# Substitutions in an antibody Fv against a bacterial DUF4926 domain-containing protein

The binder covers a surface of this DUF4926 domain-containing protein that is built from strands and their connecting loops. Hydrophobic side chains lie there among arginines, acidic residues and backbone groups available for hydrogen bonding.

Target sequence: MELPCDVLLHNSLIGLKGTAGTLVRINEAGYYEVDLTFGDKTHRVMLPIADTVVIEREPQPAGIEADFEIER

Starting Fv: VH: EVQLLESGGGLVQPGGSLRLSCAASGFTFSSYAMSWVRQAPGKGLEWVSSINADGSEIYYADSVKGRFTISRDNSKNTLYLQMNSLRAEDTAVYYCARDSGKGNWAMYGLDVWGQGTTVTVSS VL: QAVLTQPASLSASPGASASLTCTLRSGFIVLLWIIYWYQQKPGSPPQYLLRYQTDKYKQQGSGVPSRFSGSKDASANAGILLISGLQSEDEADYYCMIWDHGEMVFGGGTKLTVL

Co-folded model of the target and the binder:
Amino acid sequence: MELPCDVLLHNSLIGLKGTAGTLVRINEAGYYEVDLTFGDKTHRVMLPIADTVVIEREPQPAGIEADFEIER
Amino acid sequence: EVQLLESGGGLVQPGGSLRLSCAASGFTFSSYAMSWVRQAPGKGLEWVSSINADGSEIYYADSVKGRFTISRDNSKNTLYLQMNSLRAEDTAVYYCARDSGKGNWAMYGLDVWGQGTTVTVSS
Amino acid sequence: QAVLTQPASLSASPGASASLTCTLRSGFIVLLWIIYWYQQKPGSPPQYLLRYQTDKYKQQGSGVPSRFSGSKDASANAGILLISGLQSEDEADYYCMIWDHGEMVFGGGTKLTVL
């Protein structure tokens, strides 16, 4: 996998459900570093590799959407 | 014992320059990302700059971009901060700090701090 | 608008608990961030206390007593440092921090007084 790349993200611990983002780095601490956009800002967040499913996006058909939801 | 020792602070006029050094001992310096954090008198902590273990990635606070340059010499176990075009608002104690995780960039938090070196920018 | 907001001061009695908040600005979602906590006593450099992302992903600093713990209040968009069994040596300034887009962002700090 060449980085950075566009991805879909699942993490039930923090509520990511097919959330679109850009995987920037896989760091030595056991985290994915991912750019997520919500509101008018892009943030770089750290997602634990062990509980985060990352799906590399292929060139996308129009209308593929991910939702973002915060869960407990 | 893991230690960080800053030096190079002093009194300087606005527009002047200083070079801070941070001597590291007691750990494999080349395996850790490093940061500079400053604290103005009576104020809180302000991040200044970070550099990863091999020096290939560098980040600066907007307030210092273009004026400050972080660098490291892994053969001398030393972190540097070159400060140019100094302003009164750069007056602070400057701390050198180590990222707690081994690796090129671990982001575990700053677990070892030096005692700081004082920079005063005043006419 | 500050990214991280902490109350300037807090007082609590010896043996009680103190709950120090670190509120993220609108547009940040606290559950996504690792919240780092530091203690600073007068005349000394800061010391790392702990980091908290979730109950599964947290880490206590070396030598930091277990009476220090992290959590989050998602409805308040805040990280929380809980100090139980307060001792006089816990009187200090406390800073939260997040890592965002290659930058470290500190809160303004809370002065904890133990009366």

All structures and binding effects described here are predictions, and none is measured. Binder residues carry the label VH or VL, and numbering runs sequentially along each chain. Each candidate is made from the running best, initially the starting Fv, and compared with it.

## Candidate 1: VL Q53L and VL K56Y

The VL Q53L, VL K56Y variant is predicted to lose affinity for the target. In CDR-L2, VL Q53 hydrogen bonds to the backbone of target M46, and VL K56 forms a salt bridge with target D51. The leucine instead rests on target P48, while the tyrosine meets target L13, which VL Y57 no longer touches. Nonpolar contact seems a poor exchange for the two polar links, and the starting Fv stays.

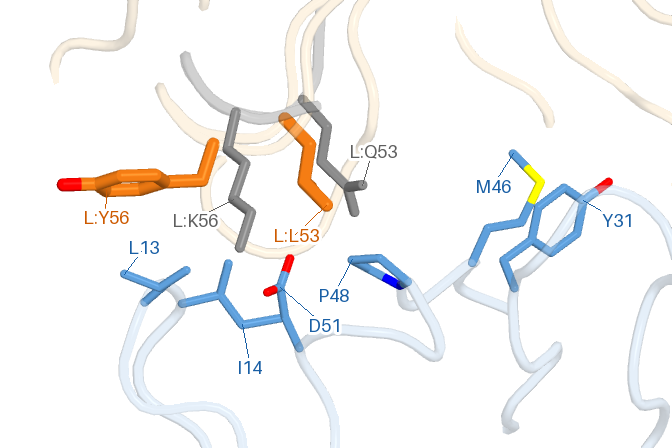
VL Q53L and VL K56Y, with old side chains in gray, new ones in orange, and target residues including L13, M46, P48 and D51 in blue. Only one of the repeated predictions is pictured each time, with dashes for its possible hydrogen bonds; some don't hold up in repeat predictions, and the text doesn't count them.

## Candidate 2: VH W105D

If the binder undergoes VH W105D, its complex with the target is expected to form more readily. This CDR-H3 tryptophan only grazes the target. Aspartate makes a salt bridge with target R25, lies against N27 and E28, and hydrogen bonds to the E28 backbone, despite their like charges. Elsewhere, VL D100 engages target H43 and two backbone hydrogen bonds disappear.

The gain could come from the new contacts or from removing a bulky, poorly used ring. This becomes the running best.

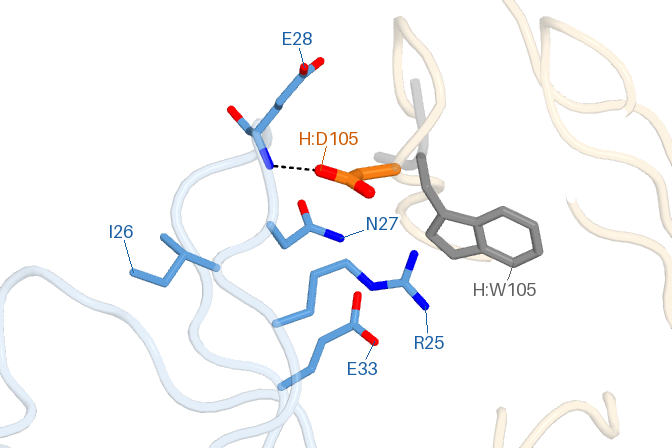
VH W105D beside target R25, N27, E28 and E33.

## Candidate 3: VH A106L and VL H101F

For VH A106L with VL H101F, the predicted binding verdict is steady. Alanine and leucine both make only glancing contact from CDR-H3. In CDR-L3, phenylalanine leans on target R44 as histidine does, suggesting that either ring serves. VL I29 and VL L32 also reach target I70, without evident benefit. The running best is unchanged.

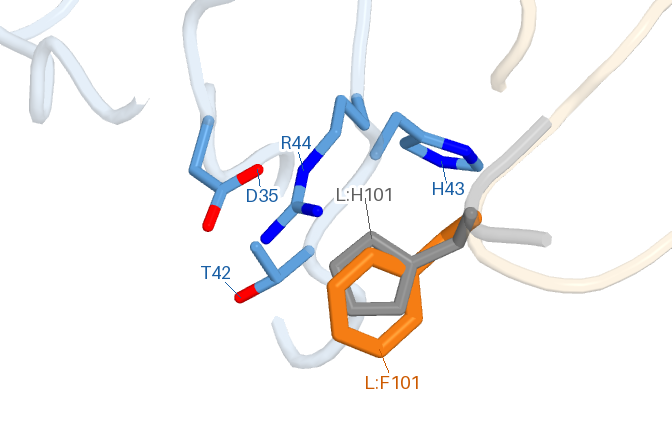
VL H101F near target D35, T42, H43 and R44.

## Candidate 4: VL Y57L and VL H101D

For the VL Y57L, VL H101D variant, the modelled strength of binding shrinks sharply. VL Y57 in CDR-L2 sits against target P48 and D51 and hydrogen bonds to the latter, whereas leucine keeps only the P48 contact. The new aspartate scarcely reaches target R44, and neighbouring VL K56 and VL D100 also lose contacts.

Two patches suffer at once, so the cost cannot be divided between them. Neither substitution is kept.

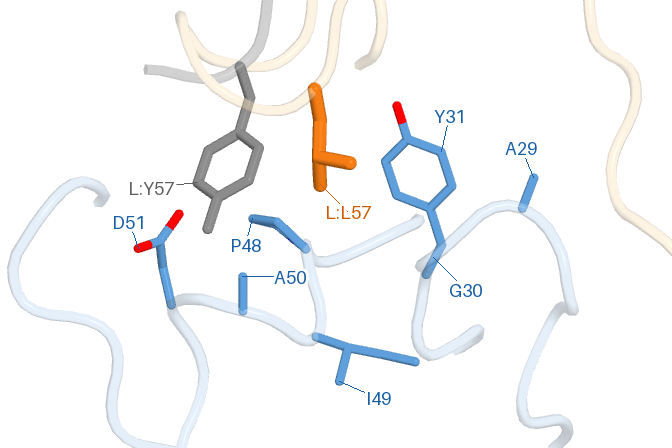
VL Y57L near target Y31, P48 and D51.

## Candidate 5: VH D105N and VL D100E

The VH D105N, VL D100E variant is predicted to keep about the affinity of the running best. Asparagine touches target R25 and N27, giving up the salt bridge and backbone hydrogen bond but also the like-charge pairing with target E28. In CDR-L3, glutamate retains only the aspartate's hydrogen bond to target H43, while VL G27 regains a backbone bond to that residue.

The salt bridge from VH D105 therefore looks dispensable. The running best stays.

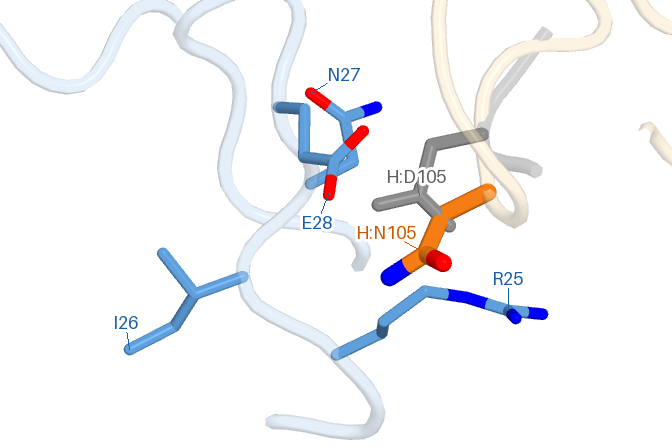
VH D105N beside target R25, I26, N27 and E28.

## Candidate 6: VL Q53D and VL Y57N

With VL Q53D and VL Y57N, the complex is expected to form far less readily. Aspartate, shorter than glutamine and lacking its amide donor, loses the bond to the backbone of target M46. Asparagine still meets target P48 but leaves D51, against which VL K56 also stops packing.

Polarity alone appears insufficient in CDR-L2, where reach and geometry probably matter too. The pair is dropped.

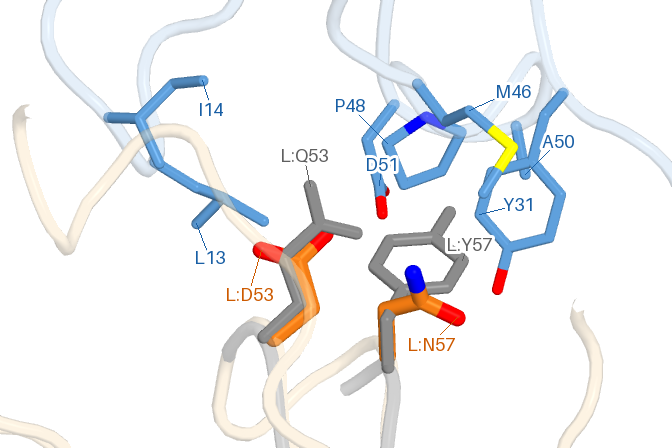
VL Q53D and VL Y57N with target Y31, M46, P48 and D51.

## Candidate 7: VL Y57V and VL D100P

The computed verdict on VL Y57V with VL D100P is that binding worsens. Valine contacts target Y31 and P48 but cannot hydrogen bond to D51. Proline makes no lasting contact where aspartate bonds to target H43 and the R44 backbone. Either loss could explain the decline, and the running best stands.

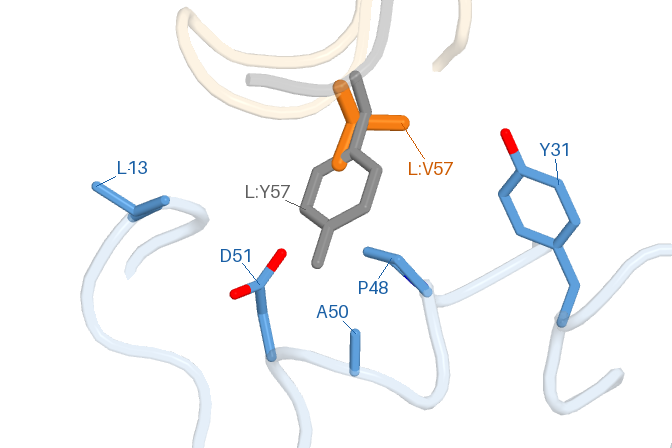
VL Y57V near target Y31, P48 and D51.

## Candidate 8: VH D105P and VL H101Q

For the VH D105P, VL H101Q variant, the predicted strength of binding persists. Proline gives up all the aspartate's steady contacts. Glutamine stays against target R44 and adds a hydrogen bond to the backbone of target T42.

These effects might cancel. However, asparagine is also tolerated at VH 105, so the earlier gain there may owe most to removing tryptophan. The running best is retained.

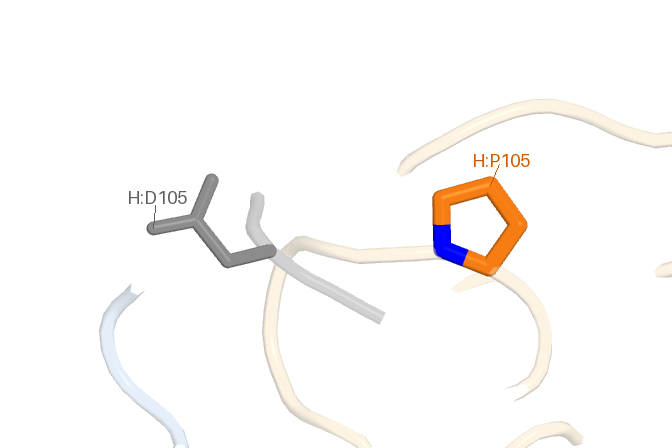
VH D105P, with the old binder laid onto the new pose and no target residue close enough to draw.

## Candidate 9: VL L31F and VL Q53V

The VL L31F, VL Q53V variant is predicted to lose a great deal of affinity. In CDR-L1, leucine and phenylalanine both rest on target I14. Valine touches target Y31 in place of the glutamine's contacts with target P48 and the M46 backbone.

Every replacement of VL Q53 so far removes that backbone bond and fares worse, making it the likelier cause, though the larger ring may contribute. Neither substitution carries forward.

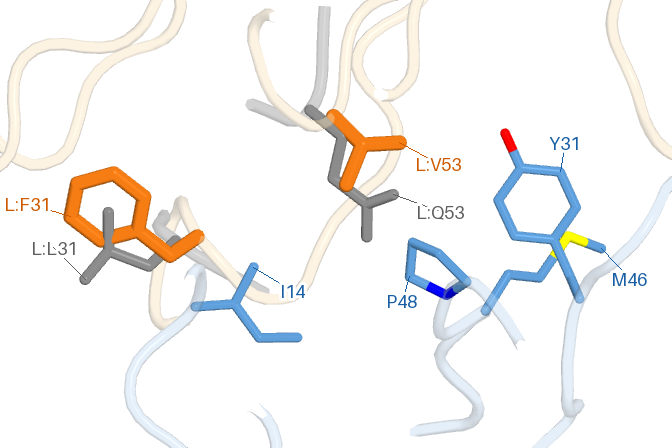
VL L31F and VL Q53V with target I14, Y31, M46 and P48.

## Candidate 10: VL I34V

If the binder undergoes VL I34V, the complex is expected to form less readily. This CDR-L1 isoleucine fits against target Y31 and M46, while valine merely brushes M46. Removing one carbon apparently leaves a hydrophobic spot underfilled, so isoleucine stays.

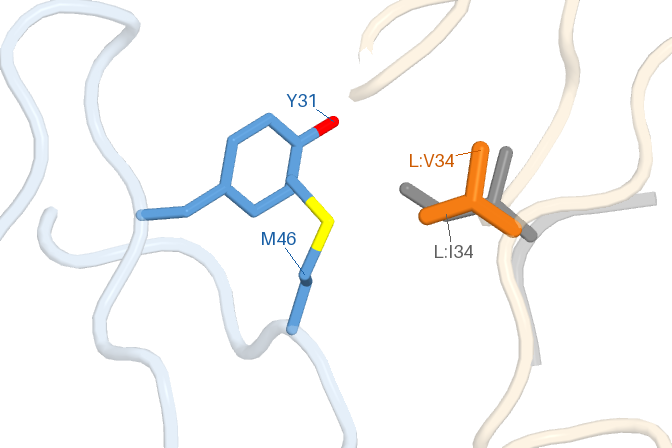
VL I34V beside target Y31 and M46.

## Candidate 11: VH G109E and VL H101R

For VH G109E with VL H101R, the predicted verdict is improved binding. Arginine keeps the histidine's contact with target R44, despite their like charges, and adds contact with target T42 and a salt bridge to D35. Neither residue at VH 109 in CDR-H3 holds the target, although nearby VH M107 gains contact with target M46.

The long reach to an acidic partner is a plausible explanation, but no variant isolates it. Both substitutions enter the running best.

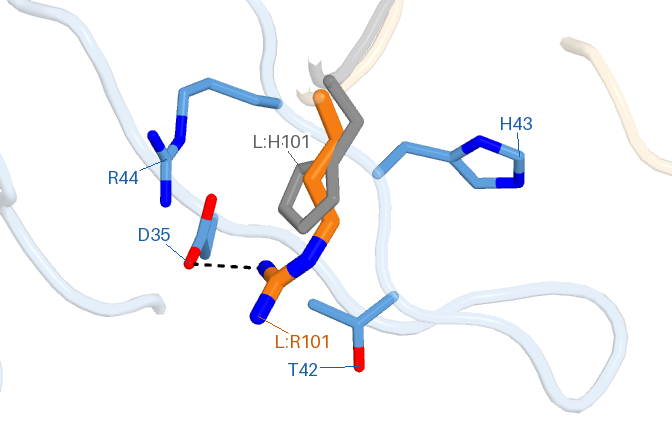
VL H101R near target D35, T42, H43 and R44.

## Candidate 12: VL W99A and VL M104E

For the VL W99A, VL M104E variant, the computed strength of binding grows. Both sites lie in CDR-L3. Tryptophan and alanine each just skim target R44, and VL 104 has no stable target contact before or after. Elsewhere, VH D105 stops packing against target E28. The contacts do not explain the gain, but this becomes the running best.

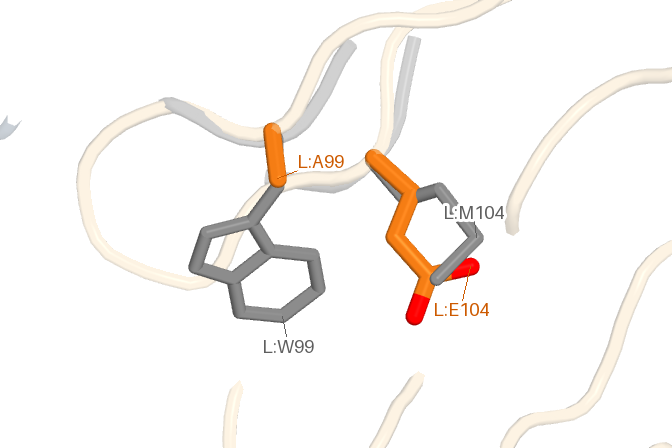
VL W99A and VL M104E, with no target residue close enough to draw.

## Candidate 13: VL W33A and VL Y57N

The VL W33A, VL Y57N variant is predicted to lose affinity. The CDR-L1 tryptophan covers target H43 and V45, and alanine holds neither. Asparagine keeps contact with target P48 but hydrogen bonds to target Y31 instead of D51. VL L32 picks up target V45, while VL I34 loses M46. The new contacts seem not to repay the old, and the pair is set aside.

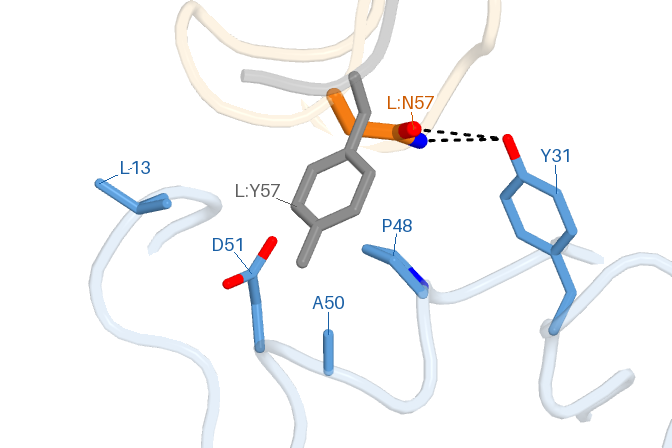
VL Y57N near target Y31, P48 and D51.

## Candidate 14: VH M107Y and VL R101F

With VH M107Y and VL R101F, the complex is expected to form less readily. The flexible CDR-H3 methionine touches target A29, Y31 and M46, whereas tyrosine reaches only A29. Phenylalanine lies against target D35, T42, H43 and R44 but cannot make the arginine's salt bridge. Either the poorer fit or the missing charge could be responsible. The running best holds.

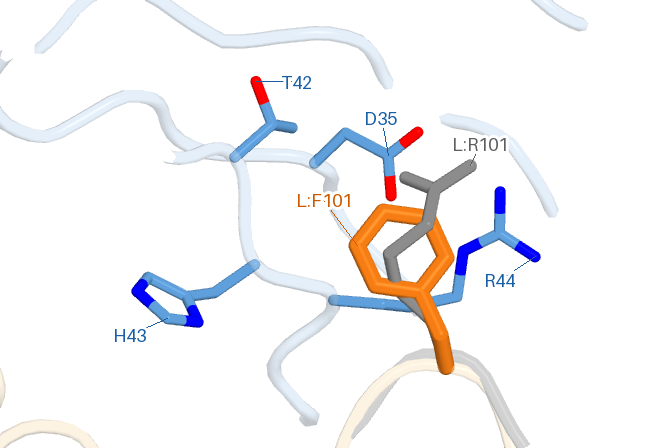
VL R101F near target D35, T42, H43 and R44.

## Candidate 15: VH D111E

The modelled binding verdict for VH D111E is steady. Neither acid makes lasting target contact from this CDR-H3 position, so a longer side chain of the same charge probably changes little. It is not adopted.

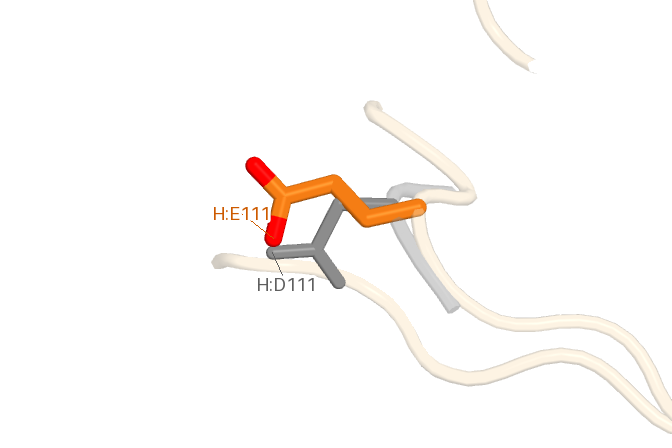
VH D111E, with no target residue close enough to draw.

## What this target wants from a binder

The overall best is candidate 12, predicted to bind far better than the start, with a confidently modelled interface. It carries VH W105D, VH G109E, VL W99A, VL H101R and VL M104E.

Final Fv: VH: EVQLLESGGGLVQPGGSLRLSCAASGFTFSSYAMSWVRQAPGKGLEWVSSINADGSEIYYADSVKGRFTISRDNSKNTLYLQMNSLRAEDTAVYYCARDSGKGNDAMYELDVWGQGTTVTVSS VL: QAVLTQPASLSASPGASASLTCTLRSGFIVLLWIIYWYQQKPGSPPQYLLRYQTDKYKQQGSGVPSRFSGSKDASANAGILLISGLQSEDEADYYCMIADRGEEVFGGGTKLTVL

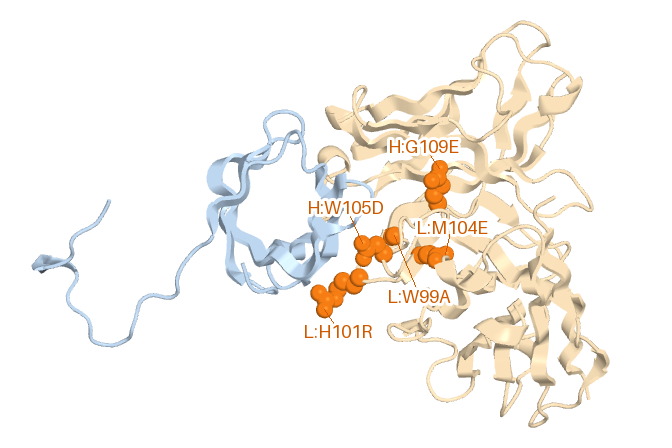
The whole final complex, with the target pale blue, the binder pale orange and side chains that differ from the start as orange spheres.

The predictions favor well-fitted hydrophobic side chains over target Y31 and M46: isoleucine at VL 34 and probably methionine at VH 107. CDR-L1 extends this packing, with VL W33 over target H43 and V45, and the unvaried VL L32 against target L36 and F38.

They also favor polar side chains long enough to reach specific partners: VL Q53 for the backbone of target M46, VL K56 and VL Y57 for target D51, an acid at VL 100 for target H43, and VL R101 for target D35. These preferences are inferred from paired substitutions. VH 105 appears more permissive, accepting aspartate, asparagine or proline.

The predictions argue against tryptophan at VH 105, against trimming VL I34 or VL W33, and above all against giving up the hydrogen bonds of CDR-L2, whose loss accompanies every large decline.